# Side-chain swaps in a minibinder designed against Vibrio TusB

## The target and its site

The target is TusB, a sulfur relay protein from Vibrio, and the binder is an 88-residue miniprotein.

Target sequence: MLHIIKTIDAIEDSLLFSHLDDQFILVEDAVYGLISQKVLNGPIKDHLDHCYALAQDVQARGLDVQSIFKSQLVDFDAFVGLTEMHIQTMTWE

Starting binder sequence: GRAAYSEEEVKELAKRRLDGDPLRFMRFYSDGREMYAVAARAGDTYRAIAAAGDRLVIFEEESLPEVLRRVLAFANENIPPNQISVSR

Predicted structure:
């Protein structure tokens, strides 16, 4: 399943339902979680390999993300690819 | 909109039916079908309203993770990748 996370408050809840094959993408204001010490010290640290962020939304907000997340930034074409890899998606607000 | 429950209808029903503060809005998509859900804190418990097509259910649990687990189970039951049971 692909989880599309649209708000910072939804990050923790969505990650609690992670299965081995699940992937996560932070979009919209959820990308602010990538500069939040509270979020980064939470469950996301166990999901770094399969948690992405939409580069467009990071850039639009002028965020300076840590280097370990730079390889997890995806453009819109890669985001479409993620949605095509999964039969099911869930959007969290 | 569709004959099924819309996202806006589910959000509006949540305001009237959950008797609590909305905490989470969820949209689930599988094989061209959508489900909408809202979870809220209602006093000492958590409630969620979920709608798949013309089906609508309300869950109540003692914790947010538990009520969200019920929502996910409902989603997998009603809009699975294999849709034969949903189509009648």
């Amino acid at each position: 399943m692909l989880h599309i996370i649209k708000t910072i408050d939804a990050i923790e809840d969505s990650l609690l339902f992670s299965h081995l094959d699940d992937q996560f993408i932070l979009v919209e204001d959820a990308v602010y979680g990538l500069i939040s010490q509270k979020v980064l010290n939470g469950p996301i640290k166990d999901h770094l390999d399969h948690c992405y962020a939409l580069a467009q939304d990071v850039q639009a907000r002028g965020l300076d993300v840590q280097s370990i997340f730079k390889s997890q930034l995806v453009d819109f074409d890669a985001f479409v690819g993620l949605t095509e890899m999964h039969i099911q998606t869930m959007t969290w607000e | 909109g569709r004959a099924a429950y819309s996202e806006e209808e589910v959000k509006e029903l949540a305001k009237r039916r959950l008797d609590g503060d909305p905490l989470r809005f969820m949209r689930f998509y599988s094989d061209g079908r959508e489900m909408y859900a809202v979870a809220a804190r209602a006093g000492d418990t958590y409630r969620a309203i979920a709608a798949a097509g013309d089906r609508l259910v309300i869950f109540e649990e003692e914790s947010l993770p538990e009520v969200l687990r019920r929502v996910l189970a409902f989603a997998n039951e009603n809009i699975p990748p294999n849709q034969i049971s949903v189509s009648r």

The site on TusB combines a helical surface, bearing Asp9, Ala10, Asp13, Leu16 and Phe17, with a strand running from Gln88 to Glu93. The binder's first strand pairs with this target strand through backbone hydrogen bonds, while its second helix rests against the helical surface.

All structures and effects on binding described here come from computation, and none is measured. Each trial makes a swap in the best design so far, called the incumbent, and is judged against it.

## Arg24→Asn

The thing to know about Arg24→Asn is that it is predicted to weaken the interaction with the target. On the binder's first strand, Arg24 forms a salt bridge with the target's Asp13, hydrogen-bonds to the backbone of Asp9 and packs against Asp9 and Ala10. Asparagine is short and neutral, and probably cannot serve this acidic patch. The variant has no reliable modelled placement, so its contacts are unknown. Arg24 stays.

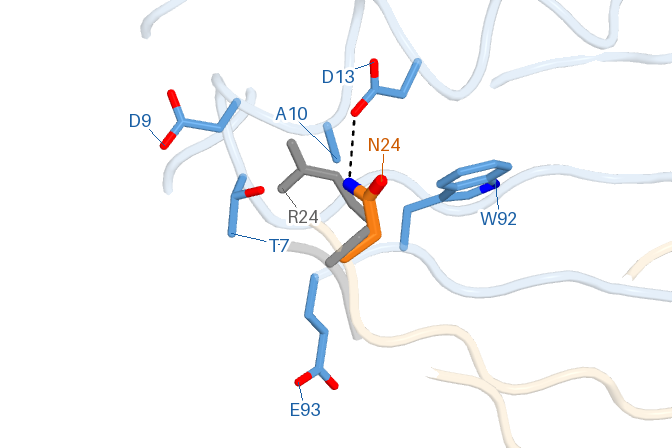
Arg24→Asn near the target's Asp9, Ala10 and Asp13, with the old side chain in gray, the new one in orange and target residues in blue. These views use one predicted model apiece and draw its polar contacts as dashes; some don't hold up in repeat predictions, and the text doesn't count them.

## Lys11→Arg

The Lys11→Arg variant is predicted to engage the target more strongly than the incumbent does. Lys11, in the binder's first helix, has no steady contact with TusB, whereas arginine forms a salt bridge with the target's terminal Glu93. Since the charge is unchanged, the gain likely comes from the reach and shape of the guanidinium group, which pairs well with a carboxylate. This variant becomes the incumbent.

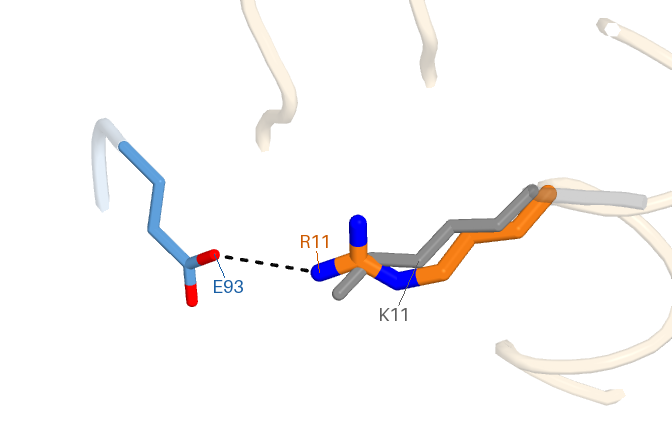
Lys11→Arg with the target's Glu93.

## Tyr29→Glu

Tyr29→Glu makes predicted binding little different. Both residues join the binder's first strand to the target's Thr89 by a backbone hydrogen bond. That bond needs no particular side chain, which may explain why an acid can replace an aromatic ring. The incumbent keeps Tyr29.

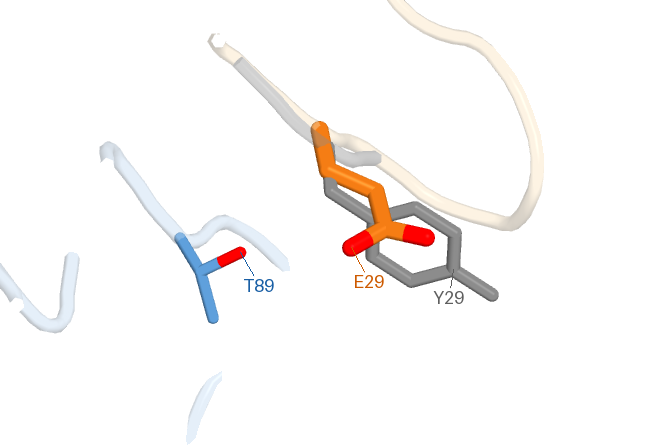
Tyr29→Glu with the target's Thr89.

## Leu68→Val

Were the binder to take on Leu68→Val, the expected result would be essentially no change in binding. From the binder's second helix, leucine packs against the target's Asp13 and Phe17, while the shorter valine keeps only Phe17. Elsewhere, the binder's Ile84 meets the target's Met1, and its Arg27 no longer lies near the like-charged target Lys6. Either the Asp13 contact matters little or these shifts offset its loss. Leu68 is retained.

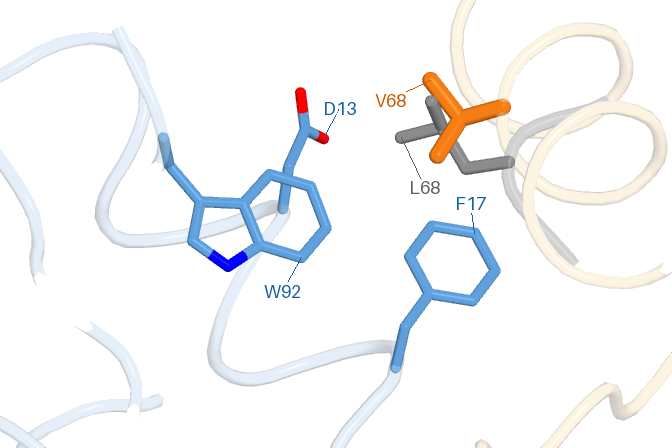
Leu68→Val with the target's Asp13, Phe17 and Trp92.

## Phe25→Leu

Phe25→Leu weakens the modelled interaction. Either residue, on the binder's first strand, packs against the target's Glu93 and shares a backbone hydrogen bond with it, so the local contacts do not explain the loss.

The differences lie elsewhere. The binder's Arg24 loses a hydrogen bond to the Glu93 backbone, its Pro65 leaves the target's Leu16, and its Leu68 trades the target's Asp13 for Trp92, although its Asn76 gains a hydrogen bond to the target's Gln88. The aromatic ring may help to seat the binder as a whole. Phe25 stays.

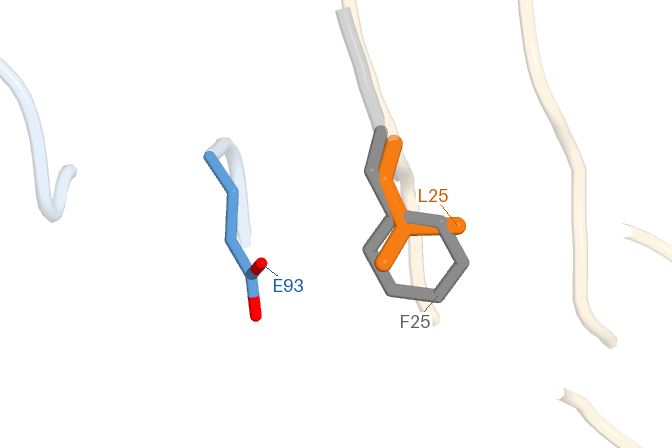
Phe25→Leu with the target's Glu93.

## Arg24→Lys

The Arg24→Lys variant is expected to engage the target far less strongly than the incumbent does, and its position on TusB is uncertain. In the incumbent, Arg24 bridges to the target's Asp13, hydrogen-bonds to the backbones of Asp9 and Glu93, and packs against Asp9, Ala10 and Trp92. Lysine preserves the charge, but its compact amino group probably cannot span these partners as the broad guanidinium does. The swap is discarded.

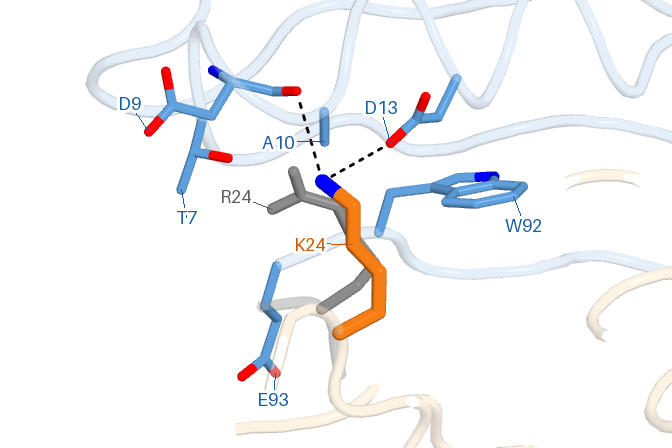
Arg24→Lys with the target's Asp9, Ala10, Asp13, Trp92 and Glu93.

## Met26→Ser

Met26→Ser makes predicted binding much weaker. Methionine extends from the binder's first strand to pack against the target's Met90 and Trp92, whereas serine only grazes Met90, Thr91 and Trp92. A small polar residue plausibly leaves this hydrophobic surface underfilled.

The surroundings also shift. The binder's Leu68 exchanges the target's Asp13 for Trp92, and its Leu72 reaches the target's Met1. Binder Arg24 loses its bond to the backbone of target Glu93, while binder Glu7 approaches that like-charged residue. Met26 is kept.

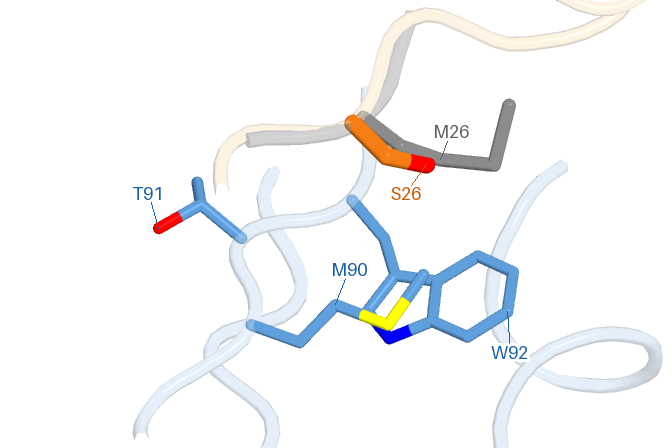
Met26→Ser with the target's Met90, Thr91 and Trp92.

## Asp31→Lys

With Asp31→Lys, the expected result is about the same binding. Asp31, in the loop after the binder's first strand, only brushes the target's Ile87, and the longer lysine packs against it. Neither this contact nor the reversed charge seems to count for much at the rim of the site. The incumbent is unchanged.

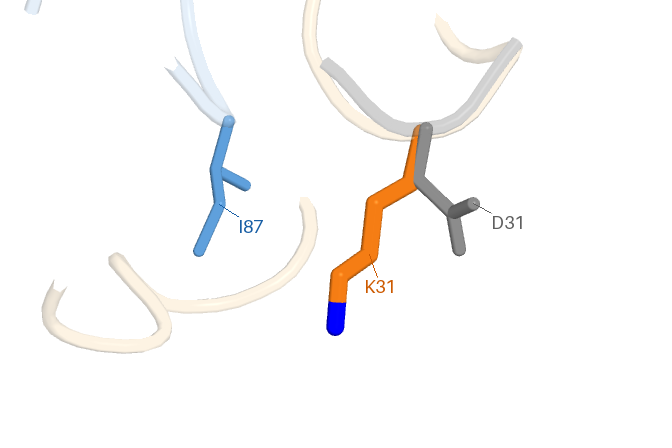
Asp31→Lys with the target's Ile87.

## Arg24→Gln

Arg24→Gln is predicted to weaken the interaction greatly, leaving no trustworthy model of the complex. Glutamine can donate hydrogen bonds, but it has no charge to offer the target's Asp13 and less reach toward the Asp9 and Glu93 backbones. Together with asparagine and lysine, it suggests that this position needs arginine's charge, length and hydrogen-bonding geometry in combination. Arg24 remains.

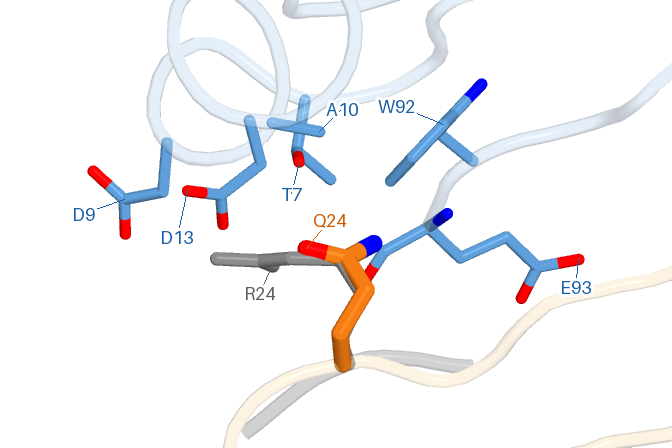
Arg24→Gln with the target's Asp9, Ala10, Asp13, Trp92 and Glu93.

## Asp31→Gly

The Asp31→Gly variant is modelled to engage the target about as strongly as the incumbent does. Like aspartate, glycine has only marginal contact with the target's Ile87. That an acid, a base and no side chain at all fare alike implies that this loop position contributes little. Asp31 is left in place.

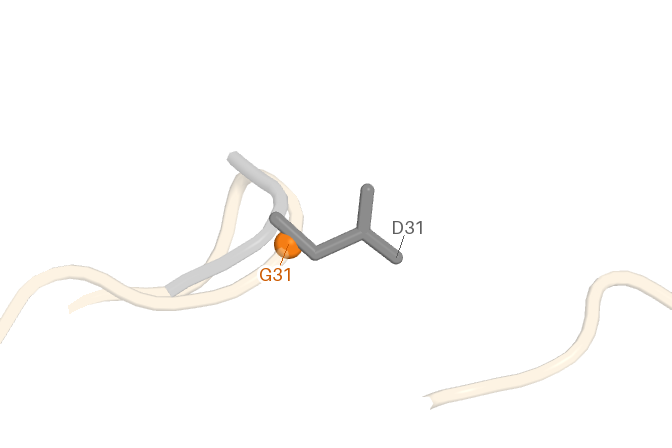
Asp31→Gly, with no target residue close enough to be drawn.

## Asn76→Asp

Asn76→Asp makes no appreciable difference to computed binding. In the incumbent, this asparagine on the binder's second helix only skims the target's Gln88, and aspartate makes no lasting contact. There is apparently little here to lose. The swap is not adopted.

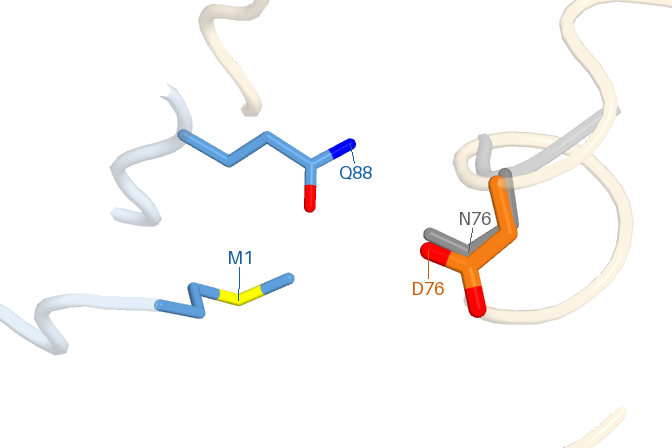
Asn76→Asp with the target's Met1 and Gln88.

## Leu72→Met

Were the binder to take on Leu72→Met, the predicted result would be an improvement in binding. Leucine, on the binder's second helix, packs against the target's Phe17. Methionine keeps that contact and also reaches the target's Met90. Its longer, unbranched chain seems well suited to the hydrophobic space between the target's helix and strand. Met72 joins Arg11 in the new incumbent.

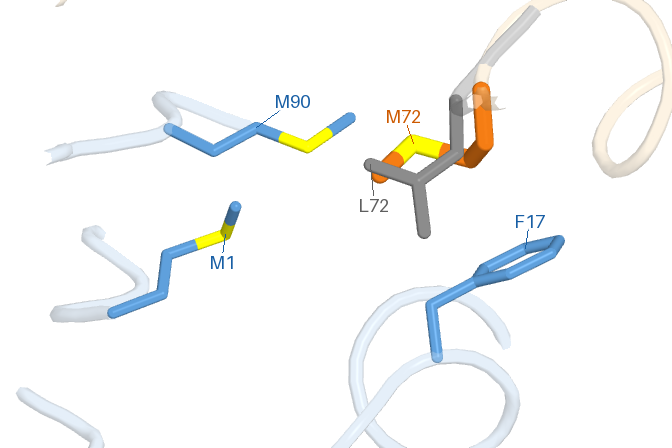
Leu72→Met with the target's Met1, Phe17 and Met90.

## Phe28→Lys

The thing to know about Phe28→Lys is that it greatly strengthens the predicted interaction. Both side chains pack from the binder's first strand against the target's Met90, lysine presumably using its hydrocarbon stem, and no salt bridge appears. The direct contact therefore does not account for the gain.

Nearby, the binder's Ser30 gains a hydrogen bond to the target's Gln88, and its Met72 now also packs against the target's Trp92. Binder Arg27 moves away from the like-charged target Lys6. Against this, binder Pro65 leaves target Leu16, and binder Glu7 nears target Glu93. One reading is that a slender, flexible chain lets its neighbours settle more closely than a rigid ring does. Lys28 is carried forward.

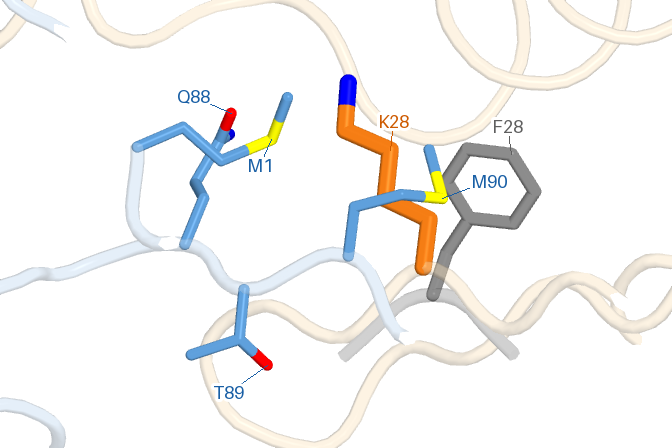
Phe28→Lys with the target's Met1, Gln88, Thr89 and Met90.

## Met72→Tyr

The Met72→Tyr variant is predicted to engage the target less strongly than the incumbent does. Methionine packs against the target's Phe17, Met90 and Trp92. Tyrosine keeps Phe17 and Met90 and adds Met1 and His19, but loses Trp92. The binder's Lys28 also gains packing with the target's Met1 and Gln88 and a hydrogen bond to the latter, while its Glu7 withdraws from the target's Glu93.

Wider contact thus need not mean a better fit. The stiff ring, with its polar hydroxyl, may conform to this hydrophobic space less well than methionine. Met72 stays.

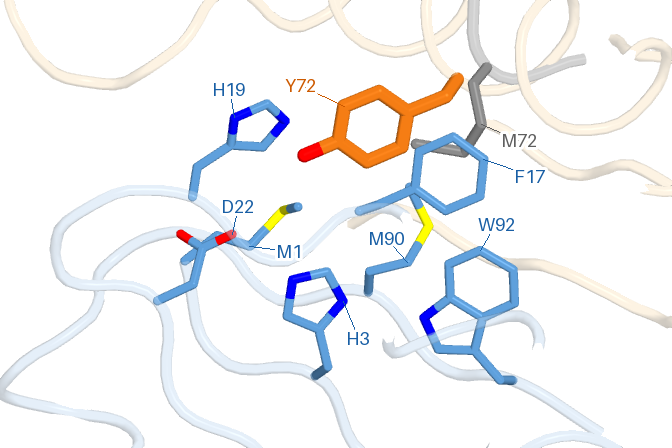
Met72→Tyr with the target's Met1, Phe17, His19, Met90 and Trp92.

## Tyr29→Phe

Tyr29→Phe leaves expected binding much as it is. The backbone hydrogen bond to the target's Thr89 survives removal of the hydroxyl, and the binder's Glu7 moves away from the target's Glu93 without evident benefit. As with glutamate, the position seems to act through its main chain. The incumbent retains Tyr29.

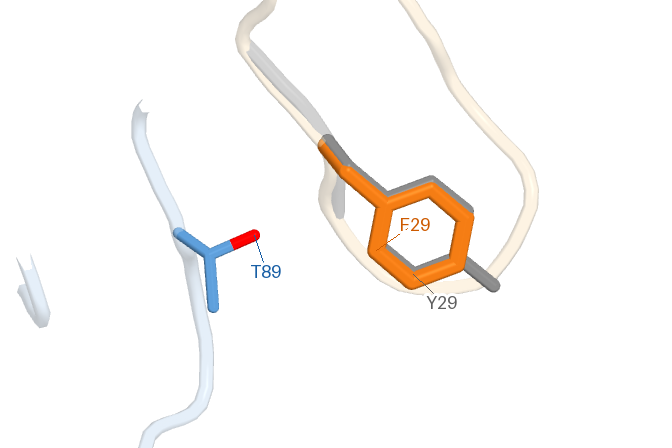
Tyr29→Phe with the target's Thr89.

## Arg11→Ala

Were the binder to take on Arg11→Ala, the predicted result would be a large loss of binding, with no dependable placement on the target. Alanine cannot form arginine's salt bridge to the target's Glu93. That may not be the whole explanation, since the starting design docks with a lysine that has no steady contact. A long, positive side chain might also offset the binder's nearby Glu7 or support its fold. Arg11 is kept.

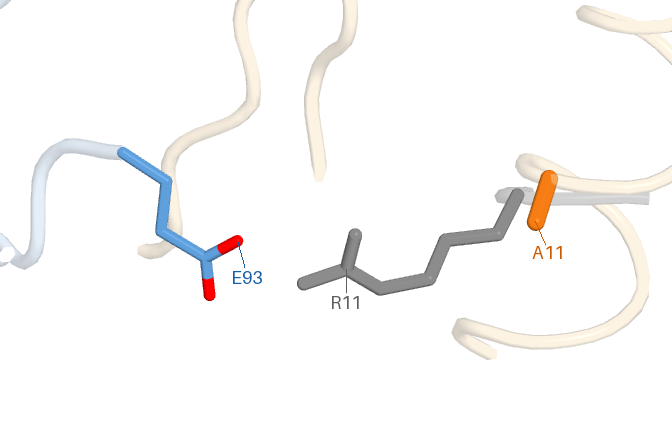
Arg11→Ala laid onto the earlier design's pose, with the target's Glu93.

## The resulting design

The best design overall carries Lys11→Arg/Phe28→Lys/Leu72→Met. It is predicted to bind far better than the starting design, and its interface is modelled with confidence.

Final binder sequence: GRAAYSEEEVRELAKRRLDGDPLRFMRKYSDGREMYAVAARAGDTYRAIAAAGDRLVIFEEESLPEVLRRVMAFANENIPPNQISVSR

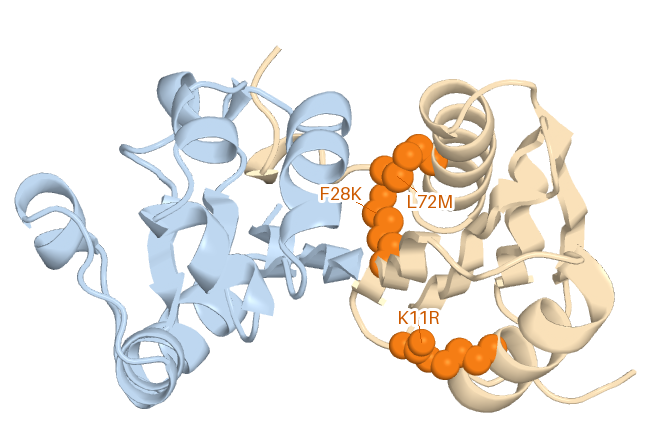
The whole final complex, with the target in pale blue, the binder in pale orange and the side chains that differ from the start as orange spheres.

## What TusB wants from a binder

The predictions favor a binder strand paired with the target's Thr89, Thr91 and Glu93, secured by arginines at binder positions 24 and 11. Arg24 links the target's Asp13 to the backbones of Asp9 and Glu93, and Arg11 pairs with the Glu93 carboxylate. Asparagine, glutamine or even lysine at 24, and alanine at 11, are to be avoided.

Over the target's Phe17, Met90 and Trp92, the models prefer long, flexible side chains: methionine at binder positions 26 and 72, and lysine over phenylalanine at 28. Serine at 26 appears too small and polar, and tyrosine at 72 too rigid or bulky. Position 25, by contrast, does better with phenylalanine than with leucine.

Binder positions 29, 31, 68 and 76 tolerate the swaps tried without predicted gain. The modelled interface depends most on the arginines and on a close fit across the target's hydrophobic patch.